The target is a receiver box response regulator from Natrialbaceae.

Target sequence: MQVLVAEDDEHINEMLVYRLETAGYDVISFQNGDECWEYLKDTDEPPDALLLDVMMPGMDGFDVLRRLREYDFDPEPAVIIVSGRGLEQDVLTGFDLGVDDYVTKPFSPSEVVARLRRILQ

Starting nanobody, numbered sequentially along the chain: EVQLLESGGGEVQPGGSLRLSCAASGFTFDSYWMSWYRQAPGKQREWVSVISILGSQFYAESVKGRFTISRDNAKNTLYLQMSSLRAEDTAVYYCAKHEFTKRKATIYWGQGTLVTVKP

Co-folded model of the target and the binder:
Amino acid sequence: MQVLVAEDDEHINEMLVYRLETAGYDVISFQNGDECWEYLKDTDEPPDALLLDVMMPGMDGFDVLRRLREYDFDPEPAVIIVSGRGLEQDVLTGFDLGVDDYVTKPFSPSEVVARLRRILQ
Amino acid sequence: EVQLLESGGGEVQPGGSLRLSCAASGFTFDSYWMSWYRQAPGKQREWVSVISILGSQFYAESVKGRFTISRDNAKNTLYLQMSSLRAEDTAVYYCAKHEFTKRKATIYWGQGTLVTVKP
Repeated sequence: MQVLVAEDDEHINEMLVYRLETAGYDVISFQNGDECWEYLKDTDEPPDALLLDVMMPGMDGFDVLRRLREYDFDPEPAVIIVSGRGLEQDVLTGFDLGVDDYVTKPFSPSEVVARLRRILQ
Repeated sequence: EVQLLESGGGEVQPGGSLRLSCAASGFTFDSYWMSWYRQAPGKQREWVSVISILGSQFYAESVKGRFTISRDNAKNTLYLQMSSLRAEDTAVYYCAKHEFTKRKATIYWGQGTLVTVKP
């Protein structure tokens, strides 16, 4: 199974990639939303899941998610939002855009892997 | 079909505590986000709290630090522990199931349970 990671913090990005690969996933990663979206719209095989940071340069995680949902992928990828913000508005926005889970920083990488496995079963 | 039955409402003095329960049936409980909403007389229904599939908890600012959402997946039950209750918490409280299918978000509602905080 393939997971896309979009996270602008290099250390967090590398940590997520390492843990997901160790768990047996194929991982594609980006540090900004514009590159993430260019990949998604051009790919013949969308990933099975996305881990999206909200706060990224250029297109933010919600912008990427809105485009993903409008693009009408089949099957639609599962989405987990990873955010340094736990604001009421952001959590509700994520739900309205059909995210499967919302995780606040700091987070346990083991918890993220467990959530992903649950969603992809 | 989806059934959500709230209980545990009642009258309580200011500063008191109540525990609300929501018995869920007709769906795979542990596969969905669950939430509490409330509606005071003459007001719009407002979000109170949500709990994710794996137990991440989020709260409206007005209840943060006073309310605790939890779930017992073995009993198909959602809970709201309310403490330090205030008159402004007086409302009908609704359990809600969140579902997203084919780019559409849908909320299924319970019938509600009344919480009254006495003056």

Nothing here was measured: every structure and outcome is a computed prediction.

## Design 1

The binder's serine 56 went to tryptophan and phenylalanine 100 to valine. Ser56, in CDR2, had hydrogen-bonded to target Arg115, while Phe100, in CDR3, had rested against target Arg69, Leu97 and Gly98. Predicted affinity fell relative to the starting nanobody, which remained the parent, the best design so far. The variant could not be placed reliably on the target, and either replacement could have been responsible.

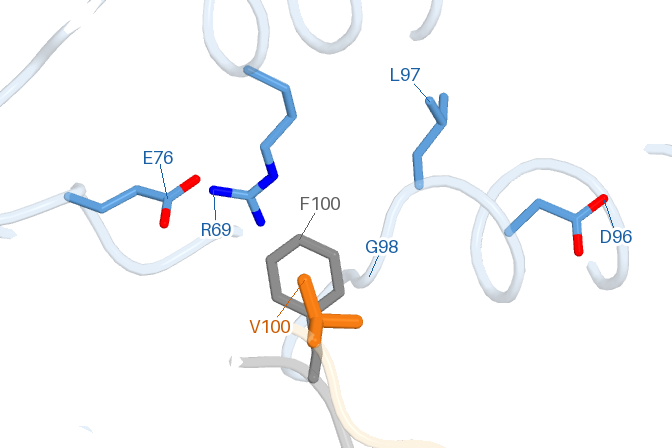
Phenylalanine 100 to valine, with the old side chain gray, the new one orange, and target residues including Arg69, Leu97 and Gly98 blue. These views use one predicted model apiece and draw its polar contacts as dashes; the text counts only contacts that most of the models share.

## Design 2

The only replacement was histidine 98 to methionine, in CDR3, where the histidine had packed against target Phe95. Engagement was predicted to improve, and this became the parent. Methionine kept the same partner, so its flexible, nonpolar side chain probably suited the aromatic ring better than the polar imidazole had.

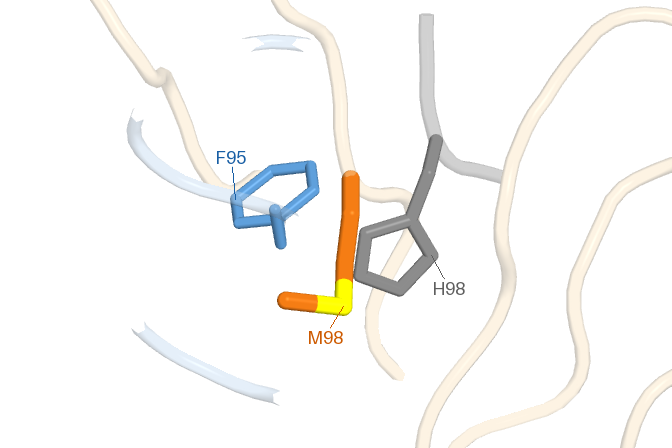
Histidine 98 to methionine, beside target Phe95.

## Design 3

In CDR3, glutamate 99 went to valine and phenylalanine 100 to methionine. The glutamate had grazed target Phe95, and the phenylalanine had lain against target Leu97 and Gly98. By the model's reckoning, this was a weaker binder than the parent. No dependable binding geometry emerged, leaving no new contacts to explain the loss.

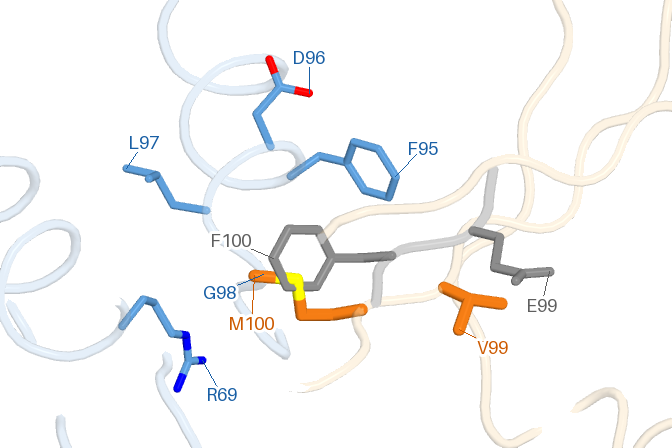
Phenylalanine 100 to methionine and glutamate 99 to valine, near target Phe95, Leu97 and Gly98.

## Design 4

In CDR2, valine 50 went to alanine and serine 56 to lysine. The valine had just reached target Val91, while the serine had hydrogen-bonded to the target's Asp101, Arg115 and Tyr102 backbone. Computed affinity dropped far below the parent's, with no convincing bound structure. A long, positive lysine may fit poorly beside target Arg115, though the alanine could also have contributed.

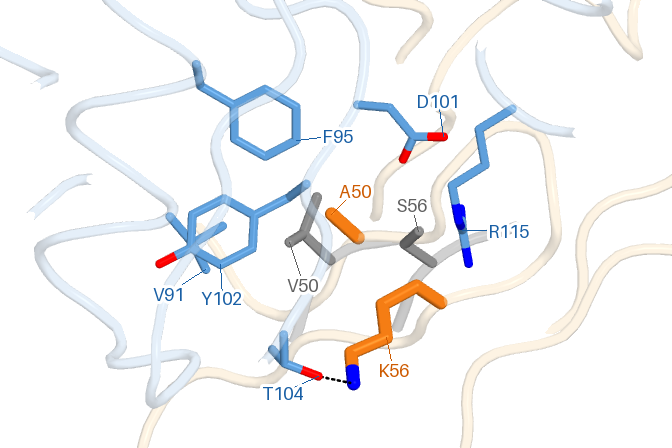
Serine 56 to lysine and valine 50 to alanine, with target Val91, Asp101, Tyr102 and Arg115.

## Design 5

The binder's serine 52 went to threonine and phenylalanine 100 to leucine. The serine, in CDR2, had hydrogen-bonded to target Asp101, and the phenylalanine had contacted target Leu97 and Gly98. Binding was expected to strengthen, and both replacements were carried forward.

Threonine preserved the hydroxyl and its hydrogen bond. Leucine packed against target Phe95 and Asp96, while binder Ala105 lost its packing on Phe95. Leucine may have fitted this helix better, but its effect was not separated from the threonine's.

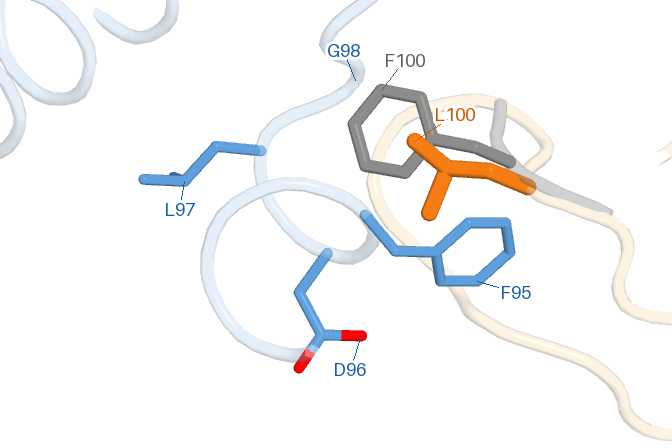
Phenylalanine 100 to leucine, with target Phe95, Asp96, Leu97 and Gly98.

## Design 6

In CDR1, tryptophan 33 went to valine. The indole had sat against target Phe95 and Val99. The model rated this a much weaker binder than the parent and found no trustworthy placement for it. Since nothing else changed, the loss belonged to this position, where valine was probably too small to cover the same hydrophobic surface.

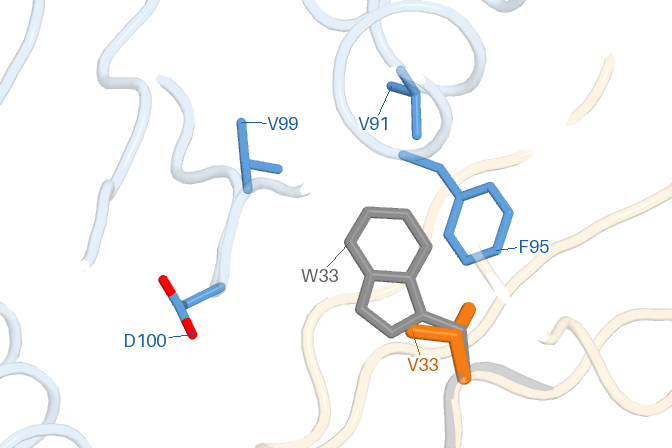
Tryptophan 33 to valine, laid onto the parent's pose, with target Val91, Phe95, Val99 and Asp100.

## Design 7

The binder's leucine 54 and methionine 98 both went to phenylalanine, arginine 103 to glycine and alanine 105 to aspartate. The leucine had packed against target Asp101, Arg115 and Ile119, and the methionine against target Phe95. The arginine had formed a salt bridge with target Glu76 while touching the like-charged Arg69, and the alanine had brushed target Phe95 and Asp96.

Predicted affinity decreased sharply relative to the parent. The complex was too uncertain to trace the loss to any one replacement.

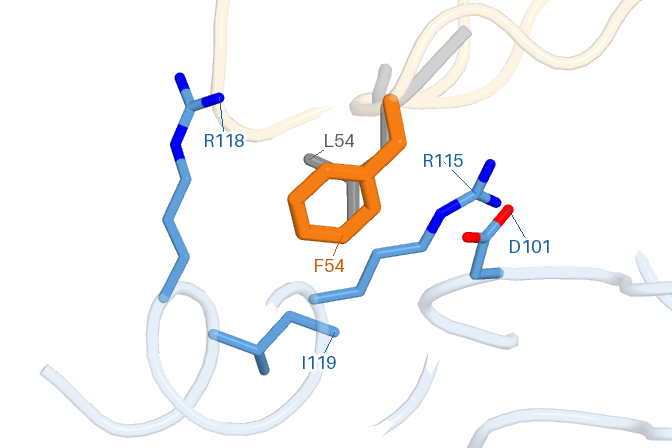
Leucine 54 to phenylalanine, with target Asp101, Arg115, Arg118 and Ile119.

## Design 8

This design took the binder's leucine 54 to asparagine, serine 56 to isoleucine, methionine 98 to valine and glutamate 99 to tryptophan. The first pair had supplied packing and hydrogen bonds around target Asp101 and Arg115. The second had met target Phe95, the glutamate only lightly. Engagement was predicted to be badly impaired, and no clear docking emerged. Isoleucine cannot make serine's side-chain hydrogen bonds, which was one plausible cause among several.

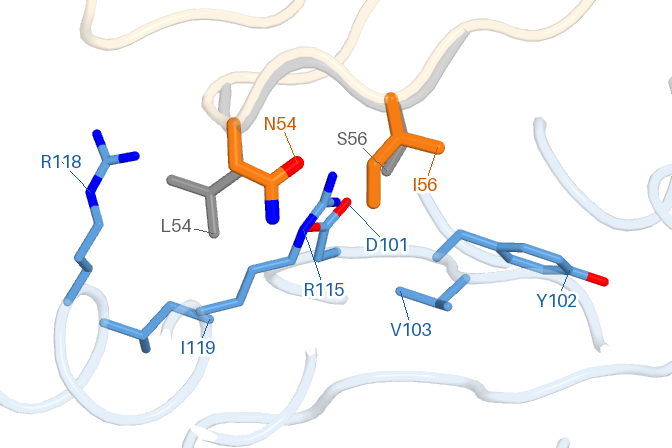
Leucine 54 to asparagine and serine 56 to isoleucine, laid onto the parent's pose, near target Asp101, Tyr102 and Arg115.

## Design 9

The binder's serine 56 went to tyrosine and arginine 103 to tryptophan. The serine had bonded to the target's Asp101, Arg115 and Tyr102 backbone, and the arginine had met target Glu76 and Arg69. The model judged the variant far weaker than the parent and could not position it with confidence. Tyrosine retains a hydroxyl, but probably held it too far out to stand in for serine.

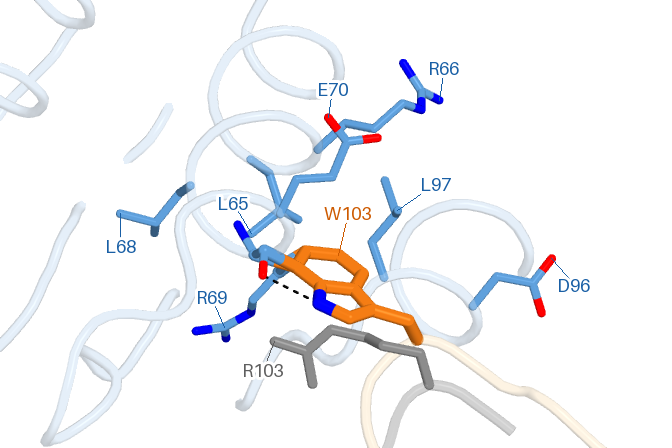
Arginine 103 to tryptophan, near target Arg66, Arg69 and Asp96.

## Design 10

The binder's tryptophan 33 went to leucine, leucine 54 to isoleucine, serine 56 to arginine and glutamate 99 to proline. The tryptophan had covered target Phe95 and Val99, the leucine and serine had engaged target Asp101 and Arg115, and the glutamate had skimmed target Phe95. Modelled affinity was far below the parent's, with no reliable complex. Losing the indole or the small hydroxyl side chain could have explained this, and proline may also have strained CDR3.

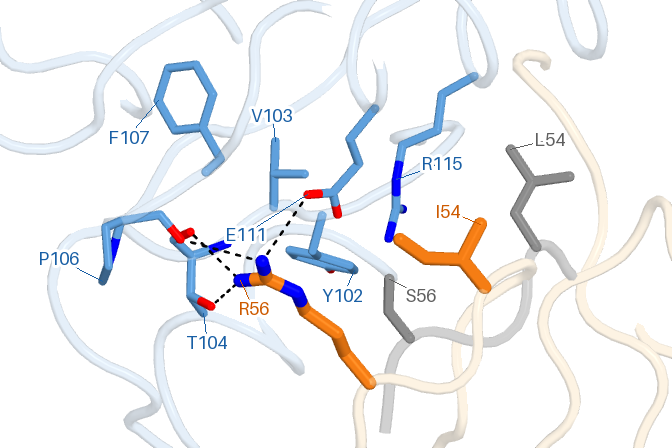
Serine 56 to arginine and leucine 54 to isoleucine, near target Tyr102, Thr104 and Arg115.

## Design 11

In CDR2, leucine 54 went to phenylalanine and serine 56 to isoleucine. Both old residues had contacted target Asp101 and Arg115, the leucine by packing and the serine by hydrogen bonding. Binding was expected to suffer greatly, and the bound arrangement was unresolved. Every design replacing binder Ser56 had now lost ground, which cast suspicion on that change without isolating it.

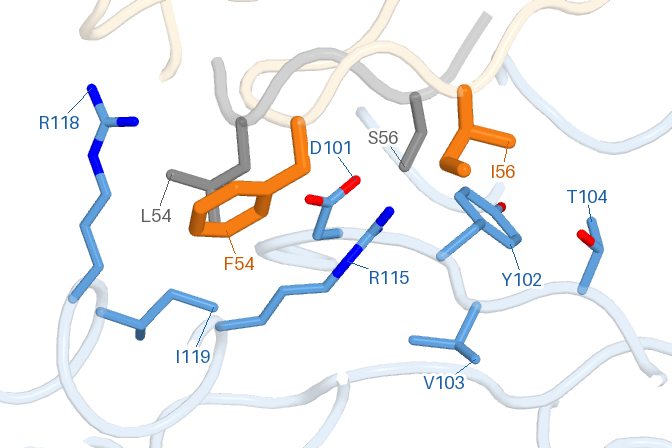
Leucine 54 to phenylalanine and serine 56 to isoleucine, with target Asp101, Tyr102, Arg115 and Ile119.

## Design 12

The binder's leucine 54 and methionine 98 each went to phenylalanine. The leucine had leaned on target Asp101, Arg115 and Ile119, and the methionine on target Phe95. By the model's estimate, this bound much more weakly than the parent, with no settled orientation. The other replacements in design 7 were therefore not needed for a large loss. A rigid ring may have fitted poorly where methionine could flex, but neither replacement was tested alone.

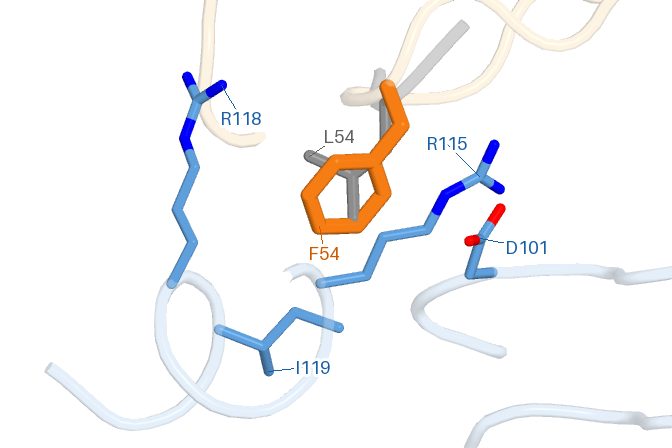
Leucine 54 to phenylalanine, beside target Asp101, Arg115, Arg118 and Ile119.

## Design 13

In CDR3, glutamate 99 went to tyrosine and leucine 100 to aspartate. The glutamate had made glancing contact with target Phe95, and the leucine had packed against target Phe95 and Asp96. Predicted affinity fell steeply from the parent's. Tyrosine also only grazed the ring, and aspartate held no lasting contact. The likely cost was trading hydrophobic packing for a negative charge near target Asp96.

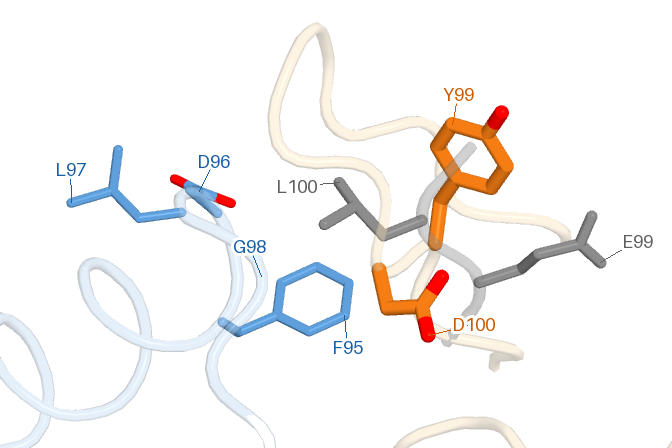
Leucine 100 to aspartate and glutamate 99 to tyrosine, near target Phe95 and Asp96.

## Design 14

In CDR2, valine 50 went to leucine and leucine 54 to phenylalanine. The valine had scarcely reached target Val91, while the old leucine had contacted target Asp101, Arg115 and Ile119. Engagement was predicted to be greatly enhanced, making this the new parent.

Binder Leu50 now packed against target Val91, and Phe54 added target Arg118 to that position's partners. The nanobody shifted, bringing its Trp33 onto target Val91 and its framework Trp47 onto target Gln89 and Val91. Its Thr52 and Ser56 lost their hydrogen bonds to target Asp101, and Ser56 also lost the one to the target backbone. Better packing apparently outweighed these losses. Phe54 had appeared in losing designs 7, 11 and 12, so the accompanying replacements evidently mattered.

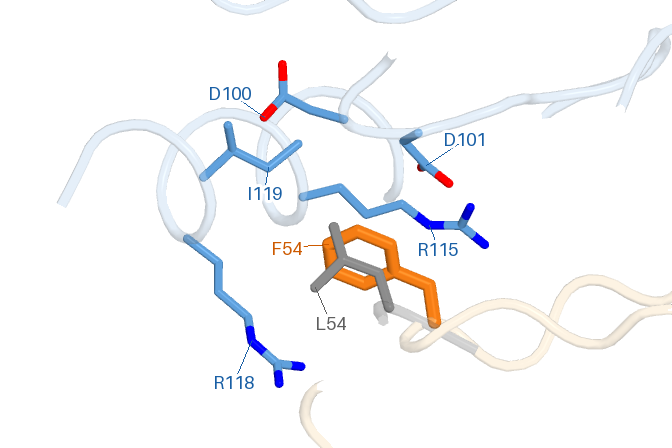
Leucine 54 to phenylalanine, among target Asp101, Arg115, Arg118 and Ile119.

## Design 15

The binder's aspartate 30 went to isoleucine and arginine 103 to serine. The aspartate, in CDR1, had lightly touched target Arg118, and in this parent the arginine had formed a salt bridge with target Asp72. The model made this a far weaker binder than the parent.

Neither new residue kept a stable contact. Binder Thr52 and Ser56 regained bonds to target Asp101 and the Tyr102 backbone, respectively, but binder Trp33, Trp47 and Phe58 lost their respective packing on target Val91, Gln89 and Glu88. Lost charge pairing and looser packing may both have contributed.

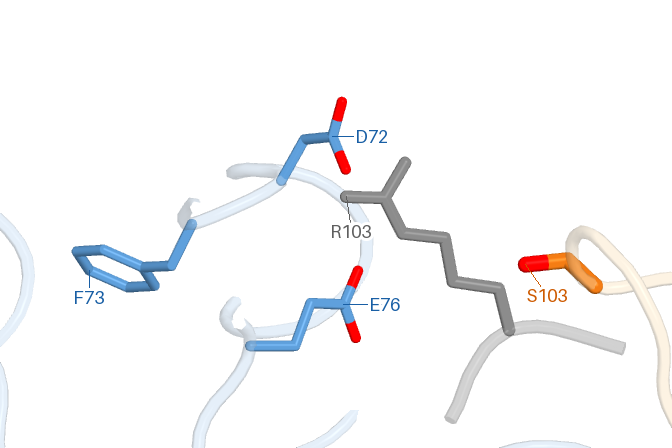
Arginine 103 to serine, with target Asp72, Phe73 and Glu76.

## Design 16

The binder's tryptophan 33 went to arginine, serine 56 to aspartate, tyrosine 59 to arginine and lysine 102 to threonine. The tryptophan had spanned target Val91, Phe95, Val99 and Asp101. The serine had bonded to target Arg115, the tyrosine's backbone had bonded to target Glu88, and the lysine had rested on target Glu76.

Computed affinity was much lower than the parent's, and no credible complex formed. Placing a charge on the mostly hydrophobic patch beneath the indole was a plausible cause, though not an isolated one.

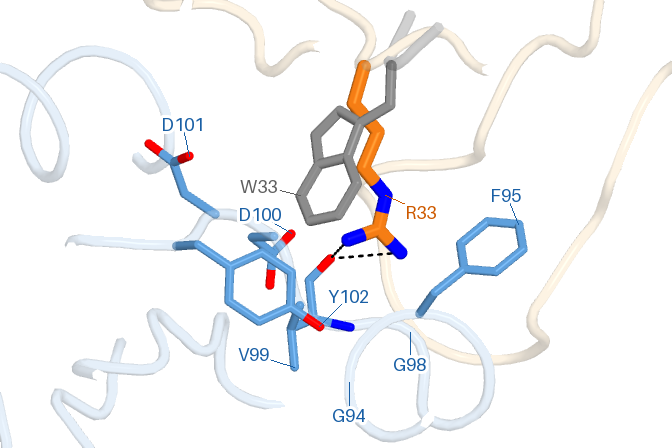
Tryptophan 33 to arginine, near target Phe95, Val99 and Asp101.

## Design 17

The binder's isoleucine 53 went to alanine, phenylalanine 54 to glutamine, arginine 103 to glycine and alanine 105 to arginine. The isoleucine had brushed target Arg118, and the phenylalanine had packed against target Asp101, Arg115, Arg118 and Ile119. The old arginine had paired with target Asp72, and the old alanine had touched target Phe95. Binding was predicted to improve over the parent, and all four replacements were kept.

Binder Gln54 hydrogen-bonded to target Arg118 while retaining the other packing partners. Binder Arg105 lay along target Leu92 and Phe95 and formed a salt bridge with Asp96, whereas binder Ala53 and Gly103 made little or no contact. The hydrogen bonds lost in design 14 returned, and the tryptophan packing gained there disappeared. Glutamine and arginine probably helped by combining packing with a polar tip, but neither could be credited alone.

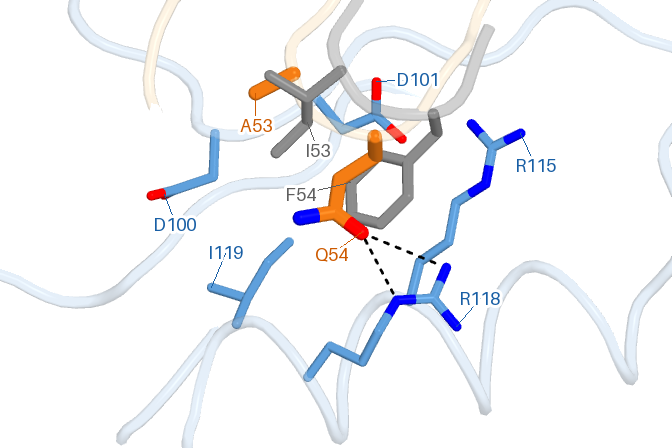
Phenylalanine 54 to glutamine and isoleucine 53 to alanine, with target Asp101, Arg115, Arg118 and Ile119.

## What the target wants from a binder

Design 17 was the best overall, with a confidently modelled interface and far better predicted binding than the starting nanobody.

Its sequence: EVQLLESGGGEVQPGGSLRLSCAASGFTFDSYWMSWYRQAPGKQREWVSLITAQGSQFYAESVKGRFTISRDNAKNTLYLQMSSLRAEDTAVYYCAKMELTKGKRTIYWGQGTLVTVKP

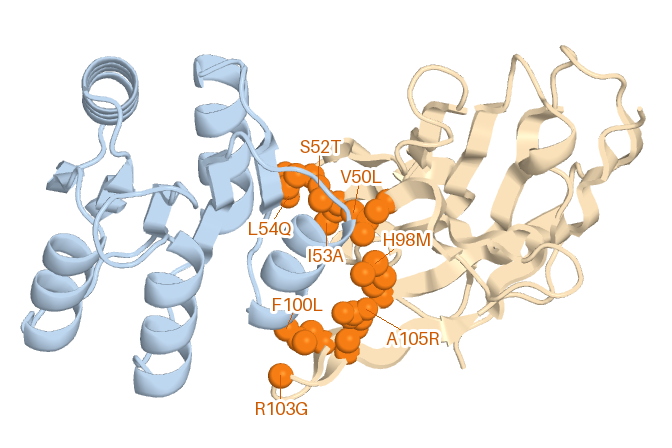
The whole final complex, with the target pale blue, the binder pale orange and side chains that differ from the start as orange spheres.

The predictions favored hydrophobic cover over the target's Val91, Phe95 and Val99. The binder supplied it with a large aromatic at Trp33 and nonpolar chains at Leu50, Met98 and Leu100, supported by the unchanged Trp47 and Phe58. Only positions 33 and 98 were tested alone, so the evidence was cleanest there.

Around target Asp101 and Arg115, the predictions favored small hydroxyl side chains, as in binder Thr52 and Ser56. At the charged edges, they favored residues able both to pack and to bond: binder Gln54 toward target Arg118, and binder Arg105 toward target Asp96. Position 54 also accommodated leucine or phenylalanine, depending on the other replacements.

The modelled losses argued against shrinking or charging binder Trp33, putting bulky or charged residues in place of Ser56, and using phenylalanine at 98 or aspartate at 100. Removing binder Arg103 accompanied both losses and a gain, so its salt bridge appeared dispensable when other contacts compensated.